# Substitutions in a minibinder against a Treponema FMN-binding domain-containing protein

The target is an FMN-binding domain-containing protein from Treponema.

Target sequence: MKKTTLRIFTITLALAAFCFAGCSKNEGAAQQVGQSAQAVQPTVRYKDGVYKAVSGIKDDWGGNAEVTITVKDGKITDCEFLSYEKDGTLKGEDYGKTDGVIKNAGLYKIAQNAIKNAEKYGPKLVETQQLDKVDAIAGATVSYELFENVVGIALKEAKAE

Starting binder sequence: DEFVWEMPLRFRGRNYQVNLYRDSESGEYYIIIYRKRRDGSLGRVIKKVYLGVTEEADILKPFIHSLADVLLDEYLQ

The predicted pose of the binder on its target:
């Protein structure tokens, strides 16, 4: 029996505590040099912080996704994209197995290639800084739809003027 | 042969459909990828691929979607 749905909620709550902004302020906390009271960073596109979201849609098989995006110095520095099956199981090394066993090697290879391609979306967002410049990858187009949705949600609060 | 399920698929702005069948002689499953006509009927066959024997045809859909993506990418080259 799989209980990964509960894990998703638990992870979200723990990471929300880590979203306390004080820690994400680089190494400047102890050094009040002073006086630089800049309310908005002039070169930033995004507000610094850690943004988390769960997709607002499900794929055709009931799966969903979540993302954690880190913004530092006005830029996206990290984007972790995780996809889940309908029952909440992470799409990982067991994706494409039947009852824990590789019953069809070709099918397992397809499933694992889909995961490997989907894992490229986070780094591509970091590279491009813009969701609309991240292209769908053949073999991972289902996860691309989830990625677009969840990143759109996560970055809604990160966009700065 | 036995029709098992159908799955619509959109790829690069065009509509396709993947049908799963079971060969009545061999018992093997295979897919056919069709172009979809504007009226929703099945158009030309793009590709036919044998998948072998499997126990759970419904859990194949997400993996076959990924396979069809790759096959359509190759076809459109």
């Amino acid at each position: 029996m799989k209980k990964t749905t509960l894990r998703i909620f638990t992870i979200t709550l723990a990471l929300a505590a880590f979203c306390f902004a004080g820690c994400s302020k680089n190494e400047g906390a102890a050094q009040q040099v002073g006086q630089s009271a800049q309310a908005v960073q002039p070169t930033v596109r995004y507000k610094d912080g850690v943004y988390k979201a769960v997709s607002g849609i499900k794929d055709d098989w009931g799966g969903n996704a979540e993302v954690t995006i880190t913004v530092k110095d006005g830029k996206i520095t990290d984007c972790e994209f995780l996809s889940y099956e309908k029952d909440g199981t992470l799409k990982g090394e067991d994706y494409g197995k039947t009852d824990g066993v590789i019953k069809n090697a070709g099918l397992y290879k397809i499933a694992q290639n889909a995961i490997k391609n989907a894992e490229k979306y986070g780094p591509k967002l970091v590279e491009t800084q813009q969701l609309d410049k991240v292209d769908a990858i053949a073999g991972a187009t289902v996860s691309y739809e989830l990625f677009e949705n969840v990143v759109g949600i996560a970055l809604k609060e990160a966009k700065a003027e | 042969d036995e029709f098992v399920w159908e799955m619509p698929l959109r790829f690069r702005g065009r509509n396709y459909q993947v049908n799963l069948y079971r060969d009545s002689e061999s018992g093997e499953y295979y897919i056919i990828i069709y172009r979809k006509r504007r009226d929703g009927s099945l158009g030309r066959v793009i590709k036919k691929v044998y998948l072998g024997v499997t126990e759970e045809a419904d859990i194949l859909k997400p993996f076959i979607h990924s396979l069809a993506d790759v096959l359509l990418d190759e076809y459109l080259q």

All structures and effects on binding described here are computed predictions, and none is an experimental measurement.

## D73V

Binder D73, in helix 1, rests against target A138 and is replaced by valine. The mutant scores far below the starting design, which remains the parent sequence. It cannot be placed reliably on the target, so its contacts are unknown. Loss of the carboxylate and the low helix propensity of valine are both possible causes.

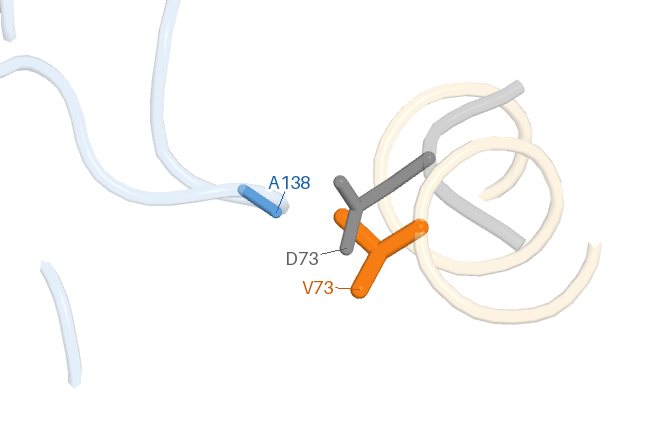
Binder substitution D73V beside target A138, with the old side chain in gray, the new one in orange and the target in blue. Dashes in these pictures mark polar contacts in a single prediction; only those that persist from model to model count as bonds in the text.

## P62L

Leucine replaces binder P62, which lies near the start of helix 1 and touches target W61. This mutant is expected to be a much weaker binder than the parent sequence. No dependable binding arrangement emerges. The compact proline ring may suit the tryptophan surface while fixing the first turn of the helix, which leucine cannot do.

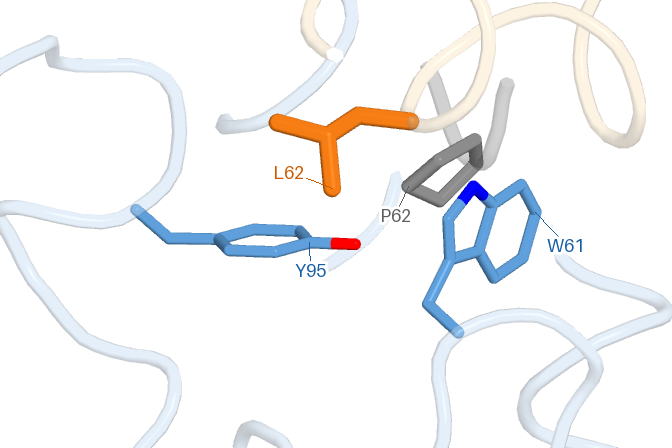
Binder substitution P62L, shown with target W61 and Y95.

## D69E

Binder D69, in helix 1, contacts target A138, G139 and T141, forming hydrogen bonds to the G139 backbone and to T141. Lengthening it to glutamate gives a mutant that ranks far better and becomes the parent sequence.

E69 keeps these contacts and adds hydrogen bonds to the backbone of target A140 and T141, while binder H65 loses contact with target V142. The extra methylene probably lets the carboxylate reach further into the loop, where successive backbone amides can stabilize a negative charge.

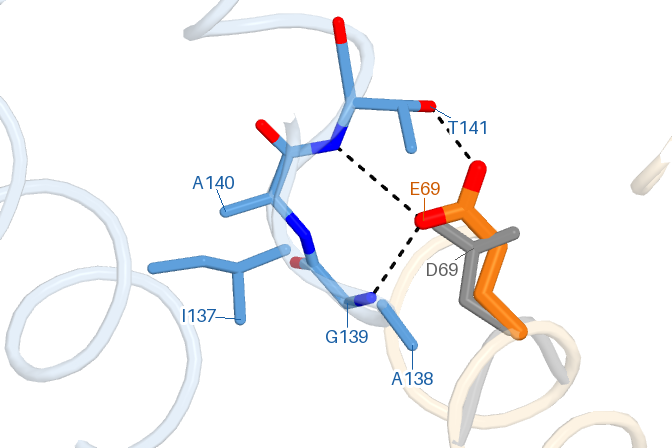
Binder substitution D69E with target I137, A138, G139, A140 and T141, the earlier binder superposed on the new pose.

## H65E

Binder H65, a helix 1 residue lying against target W61, is changed to glutamate. The result is a far poorer predicted binder, and the substitution is dropped. Its position on the target is uncertain. A flat imidazole ring plausibly suits the tryptophan better than a carboxylate, which is costly to remove from water.

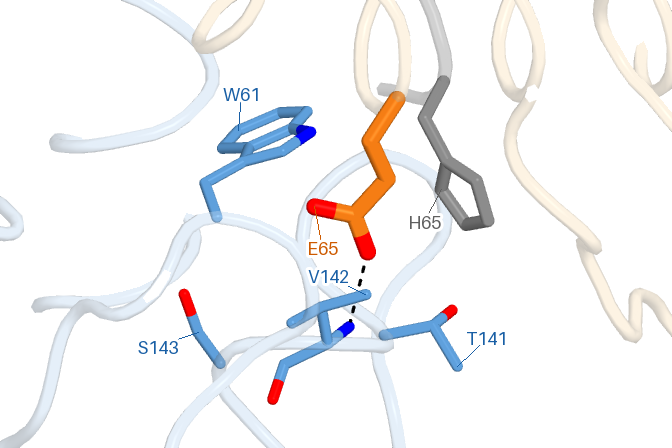
Binder substitution H65E, shown with target W61, T141, V142 and S143.

## R44K

Lysine replaces binder R44, a loop residue with no persistent target contact. The mutant scores about level with the parent sequence, which is retained. The binder shifts on the target, but K44 also finds no lasting partner. A neutral outcome is consistent with a charge-preserving change outside the contact surface.

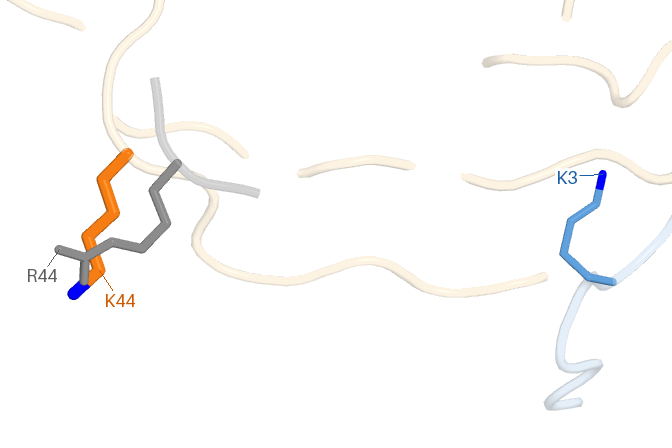
Binder substitution R44K, shown with target K3.

## D73K

Binder D73, the helix residue next to target A138, is changed to lysine, reversing its charge. By the score, the mutant is far inferior to the parent sequence, and D73 stays. The complex is too uncertain for contacts to be assigned. Lysine is well suited to helices, so its shared outcome with valine suggests a need for aspartate's charge or short polar shape. The contact with alanine does not itself explain this.

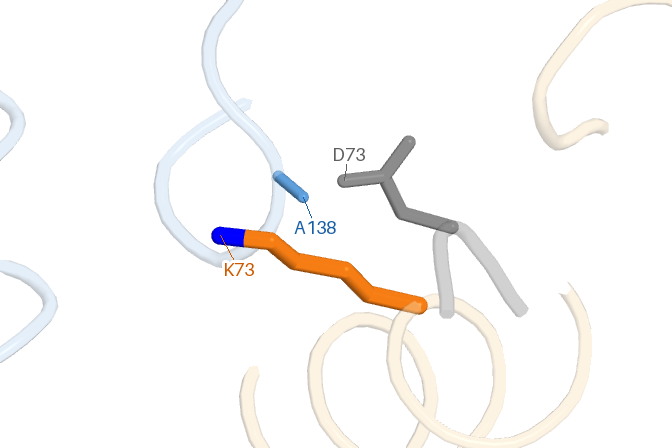
Binder substitution D73K beside target A138.

## F63H

Binder F63, in helix 1, sits on a largely nonpolar patch formed by target Y95, G96, L107 and A111. With histidine here, the mutant ranks about the same, and the parent sequence is unchanged.

H63 keeps all these partners except G96. Elsewhere, binder H65 regains target V142, and binder E69 loses its hydrogen bond to the target A140 backbone. The patch appears to tolerate a smaller, more polar ring, although gains and losses may also offset each other.

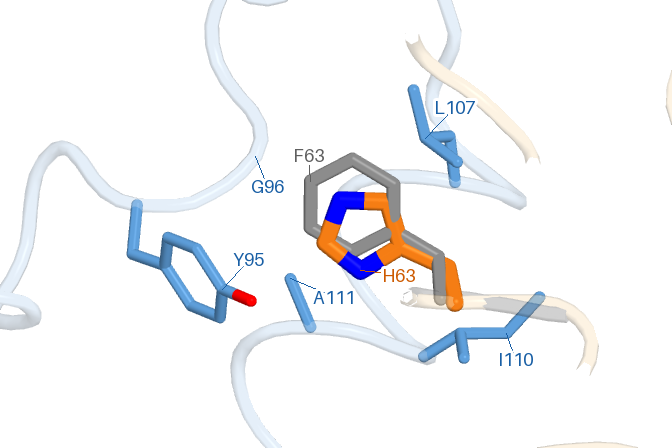
Binder substitution F63H among target Y95, G96, L107, I110 and A111.

## V45Q

Binder V45 lies in a loop without consistent contact with the target and is replaced by glutamine. The mutant scores below the parent sequence and is not carried forward. Q45 likewise has no stable target partner, so the contacts do not explain the result. An effect on the binder's own loop conformation is possible.

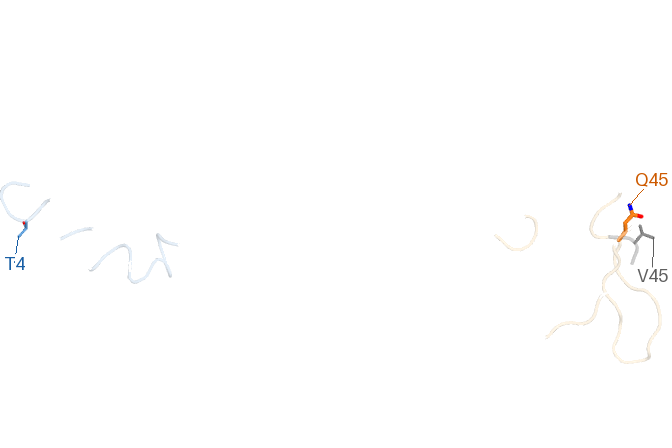
Binder substitution V45Q, shown with target T4.

## E69L

Leucine replaces binder E69, which touches target A138 and hydrogen-bonds to the backbone of G139, A140 and T141 and to the T141 side chain. Predicted binding is far weaker, so E69 is kept. The mutant has no well-defined placement on the target. A leucine side chain cannot accept hydrogen bonds, which supports the inference that this loop needs a carboxylate and that bulk is no substitute.

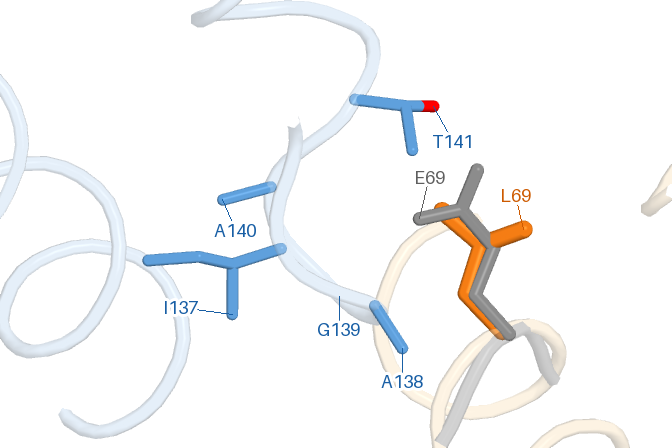
Binder substitution E69L with target I137, A138, G139, A140 and T141, the mutant superposed on the earlier design's pose.

## L60Q

Binder L60, in the loop just before helix 1, contacts target L107 and is changed to glutamine. The mutant is superior by the score, and the parent sequence now carries L60Q/D69E.

The binder settles into a shifted position, in which Q60 only grazes target K97 and T98 and binder D58 gains a contact with target K103. Because glutamine itself touches so little, the benefit may come from removing leucine and letting the loop lie against a more polar stretch of the target.

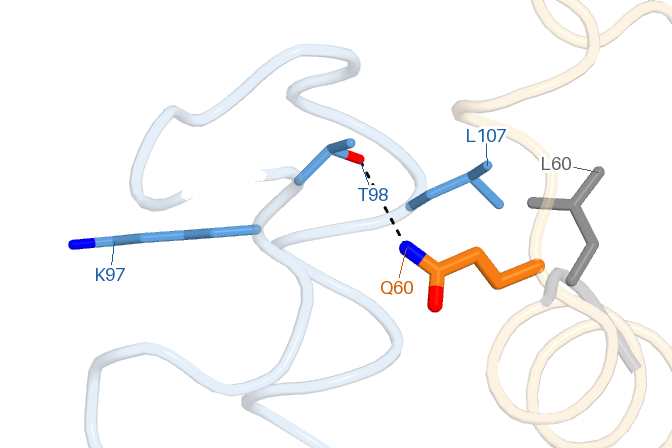
Binder substitution L60Q, shown with target K97, T98 and L107.

## L51N

Asparagine replaces binder L51, a loop residue whose backbone forms a hydrogen bond to target N104. This mutant ranks worse than the parent sequence, and leucine is retained.

N51 makes only marginal contact with target N104. Binder Q60 gains a hydrogen bond to the target K97 backbone and binder L67 gains contact with target L107, but these evidently do not compensate. The leucine side chain may help hold its own backbone in position for target N104.

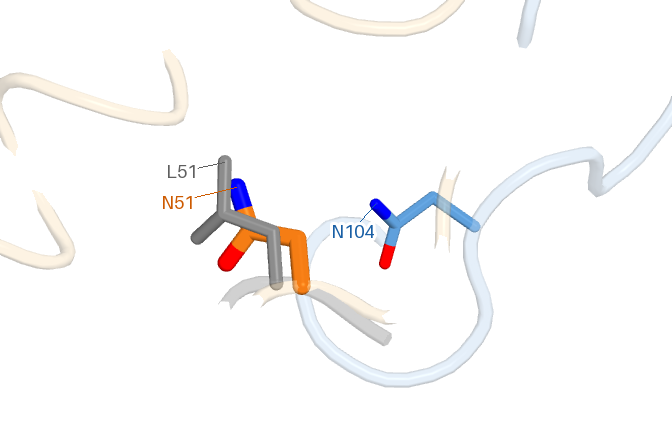
Binder substitution L51N beside target N104.

## F63I

Binder F63, whose ring meets target Y95, G96, L107 and A111, is changed to isoleucine. The mutant is a better predicted binder, making L60Q/F63I/D69E the parent sequence.

I63 preserves these contacts and also reaches target I110. New hydrogen bonds join the binder G52 backbone to target N104 and binder Q60 to the target K97 backbone. A branched aliphatic side chain probably fits this patch better than the flat ring of either phenylalanine or histidine, and may let the neighboring loops seat more closely.

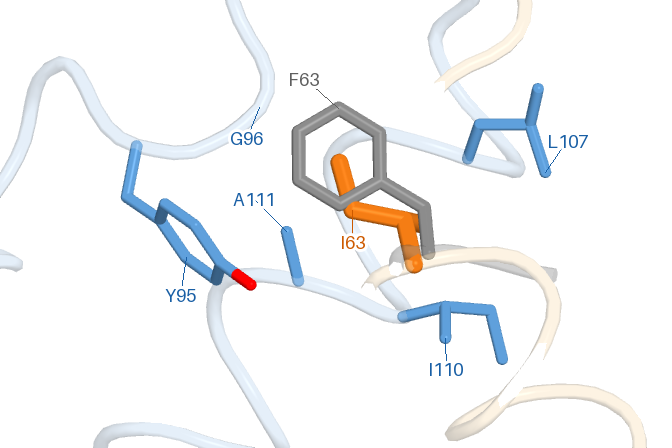
Binder substitution F63I among target Y95, G96, L107, I110 and A111.

## K61E

Binder K61, at the start of helix 1, lies against target W61 and is replaced by glutamate. The score is essentially unchanged, and the parent sequence keeps lysine. Binder E61 maintains the contact with the tryptophan and adds a hydrogen bond to it. The sign of the charge seems unimportant here, and the new bond may merely replace one made with water.

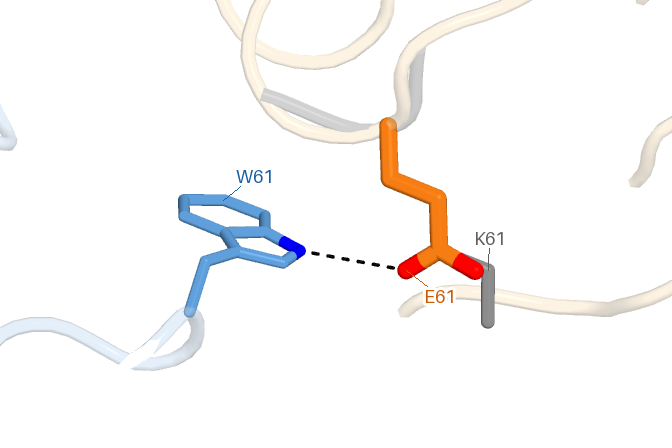
Binder substitution K61E beside target W61.

## K61M

The same binder lysine, in contact with target W61, is changed to methionine. This mutant is expected to bind about as well as the parent sequence and is not adopted. Binder M61 also rests on the tryptophan. Lysine, glutamate and methionine all have methylene groups near the backbone, which may be all that this contact requires.

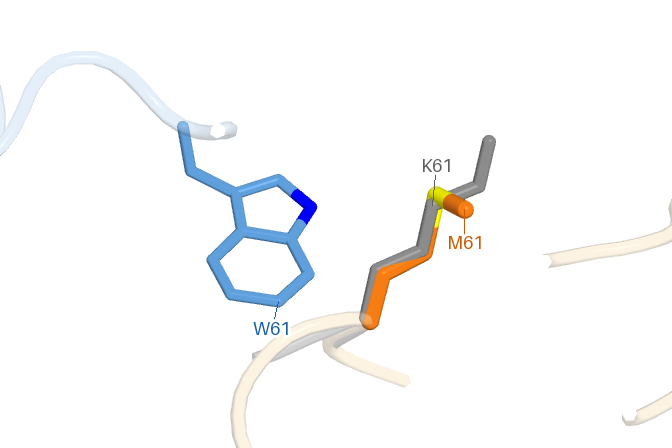
Binder substitution K61M beside target W61.

## D58Y

Tyrosine replaces binder D58, a loop residue touching target K103. The mutant ranks alongside the parent sequence, so aspartate stays. Y58 retains target K103 and extends to target T98. The position appears permissive, with no strict need for a negative charge near the lysine and no net gain from the larger ring.

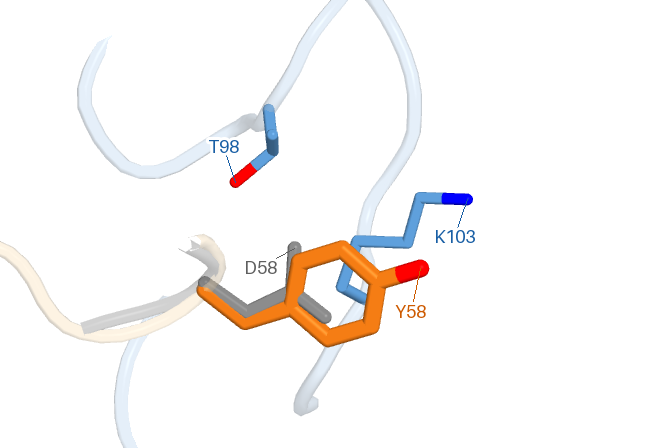
Binder substitution D58Y, shown with target T98 and K103.

## Q60T

Binder Q60, which hydrogen-bonds to the target K97 backbone from its loop, is shortened to threonine. Mutant and parent sequence score similarly, and glutamine is kept. T60 has no sustained contact with the target, so the hydrogen bond apparently contributes little. This agrees with the idea that L60Q helps mainly by exchanging leucine for a polar residue.

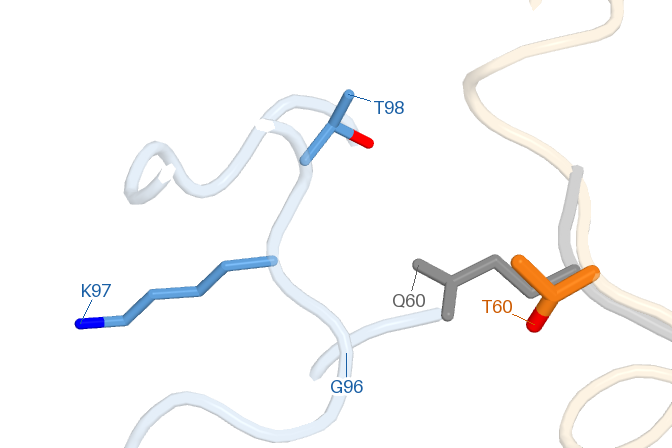
Binder substitution Q60T, shown with target G96, K97 and T98.

## P62A

Binder P62, set against target W61 in the first turn of helix 1, is replaced by alanine. The mutant scores far below the parent sequence and is discarded. It yields no reliable bound arrangement. Since a small side chain fares badly, as leucine does, excess bulk is unlikely to be the whole explanation. The shape or backbone restraint of proline probably matters.

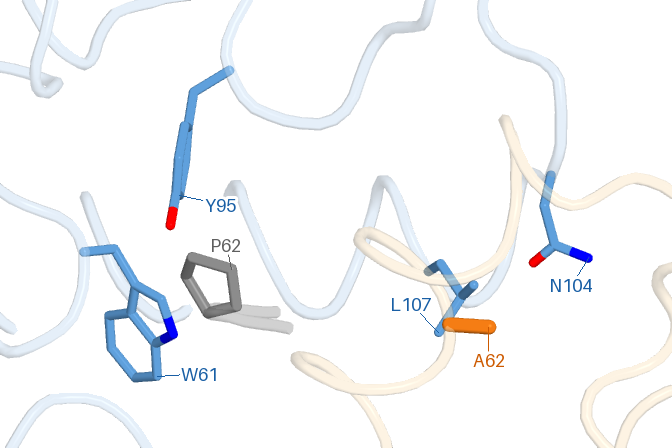
Binder substitution P62A with target W61, Y95, N104 and L107, the mutant superposed on the earlier design's pose.

## P62I

Isoleucine takes the place of binder P62 at its contact with target W61. A much weaker binder is predicted, and the parent sequence stands.

The binder moves on the target, leaving I62 without a consistent partner. The hydrogen bonds from binder G52 to target N104 and from binder Q60 to target K97 disappear, as does the contact between binder I63 and target Y95. These scattered losses suggest that proline helps orient both the helix and the preceding loop.

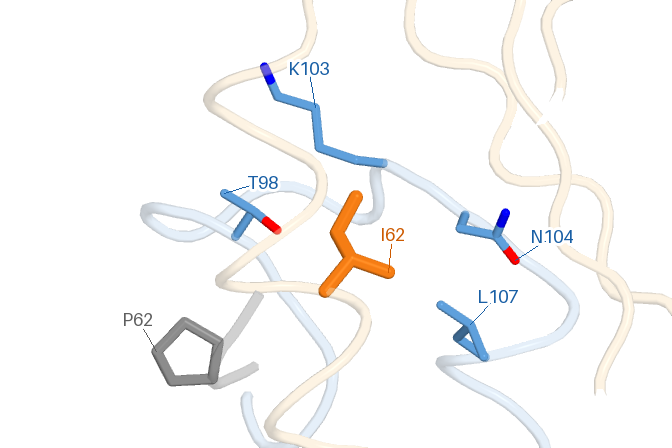
Binder substitution P62I with target T98, K103, N104 and L107, the earlier binder superposed on the new pose.

## L60Q/F63I/D69E

The best design overall carries L60Q/F63I/D69E. It ranks far better than the starting design, and its interface is predicted with confidence.

Final binder sequence: DEFVWEMPLRFRGRNYQVNLYRDSESGEYYIIIYRKRRDGSLGRVIKKVYLGVTEEADIQKPIIHSLAEVLLDEYLQ

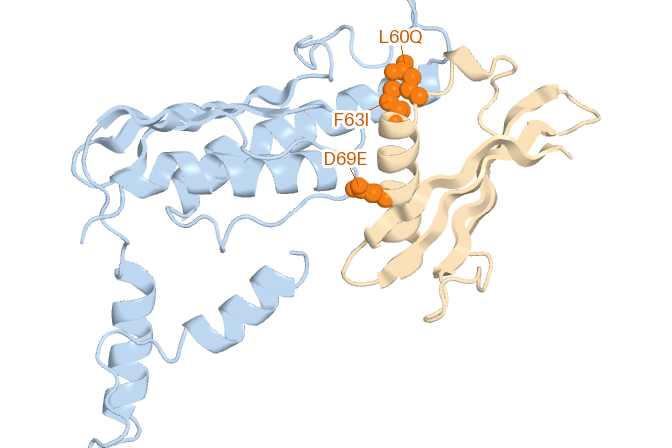
The final complex, with the target in pale blue, the binder in pale orange and the side chains changed by L60Q/F63I/D69E as orange spheres.

The predictions favor a binder whose helix engages the target's A138 to T141 loop, its nonpolar patch around L107 and its W61 side chain. For the loop, they favor glutamate at binder position 69, which bonds to the target backbone more extensively than aspartate, together with aspartate at position 73. For the patch of target Y95, G96, L107, I110 and A111, they prefer isoleucine at binder position 63 to either ring tested. Against target W61, they favor proline at binder position 62 and histidine at 65. Binder S66 bonds to the target G139 backbone and binder L67 touches target I110, but neither is tested by substitution.

In the binder's loops, the predictions favor a polar residue at position 60, either glutamine or threonine, and leucine at 51, whose backbone joins that of G52 in bonding to target N104. Binder positions 44, 58 and 61 tolerate the substitutions tried, and added contacts at 58 and 61 bring no clear predicted gain.

The binder changes most strongly disfavored are leucine at 69, valine or lysine at 73, glutamate at 65, and alanine, leucine or isoleucine at 62. L51N and V45Q carry smaller predicted penalties, the latter showing that a residue with no lasting target contact is not necessarily free to change.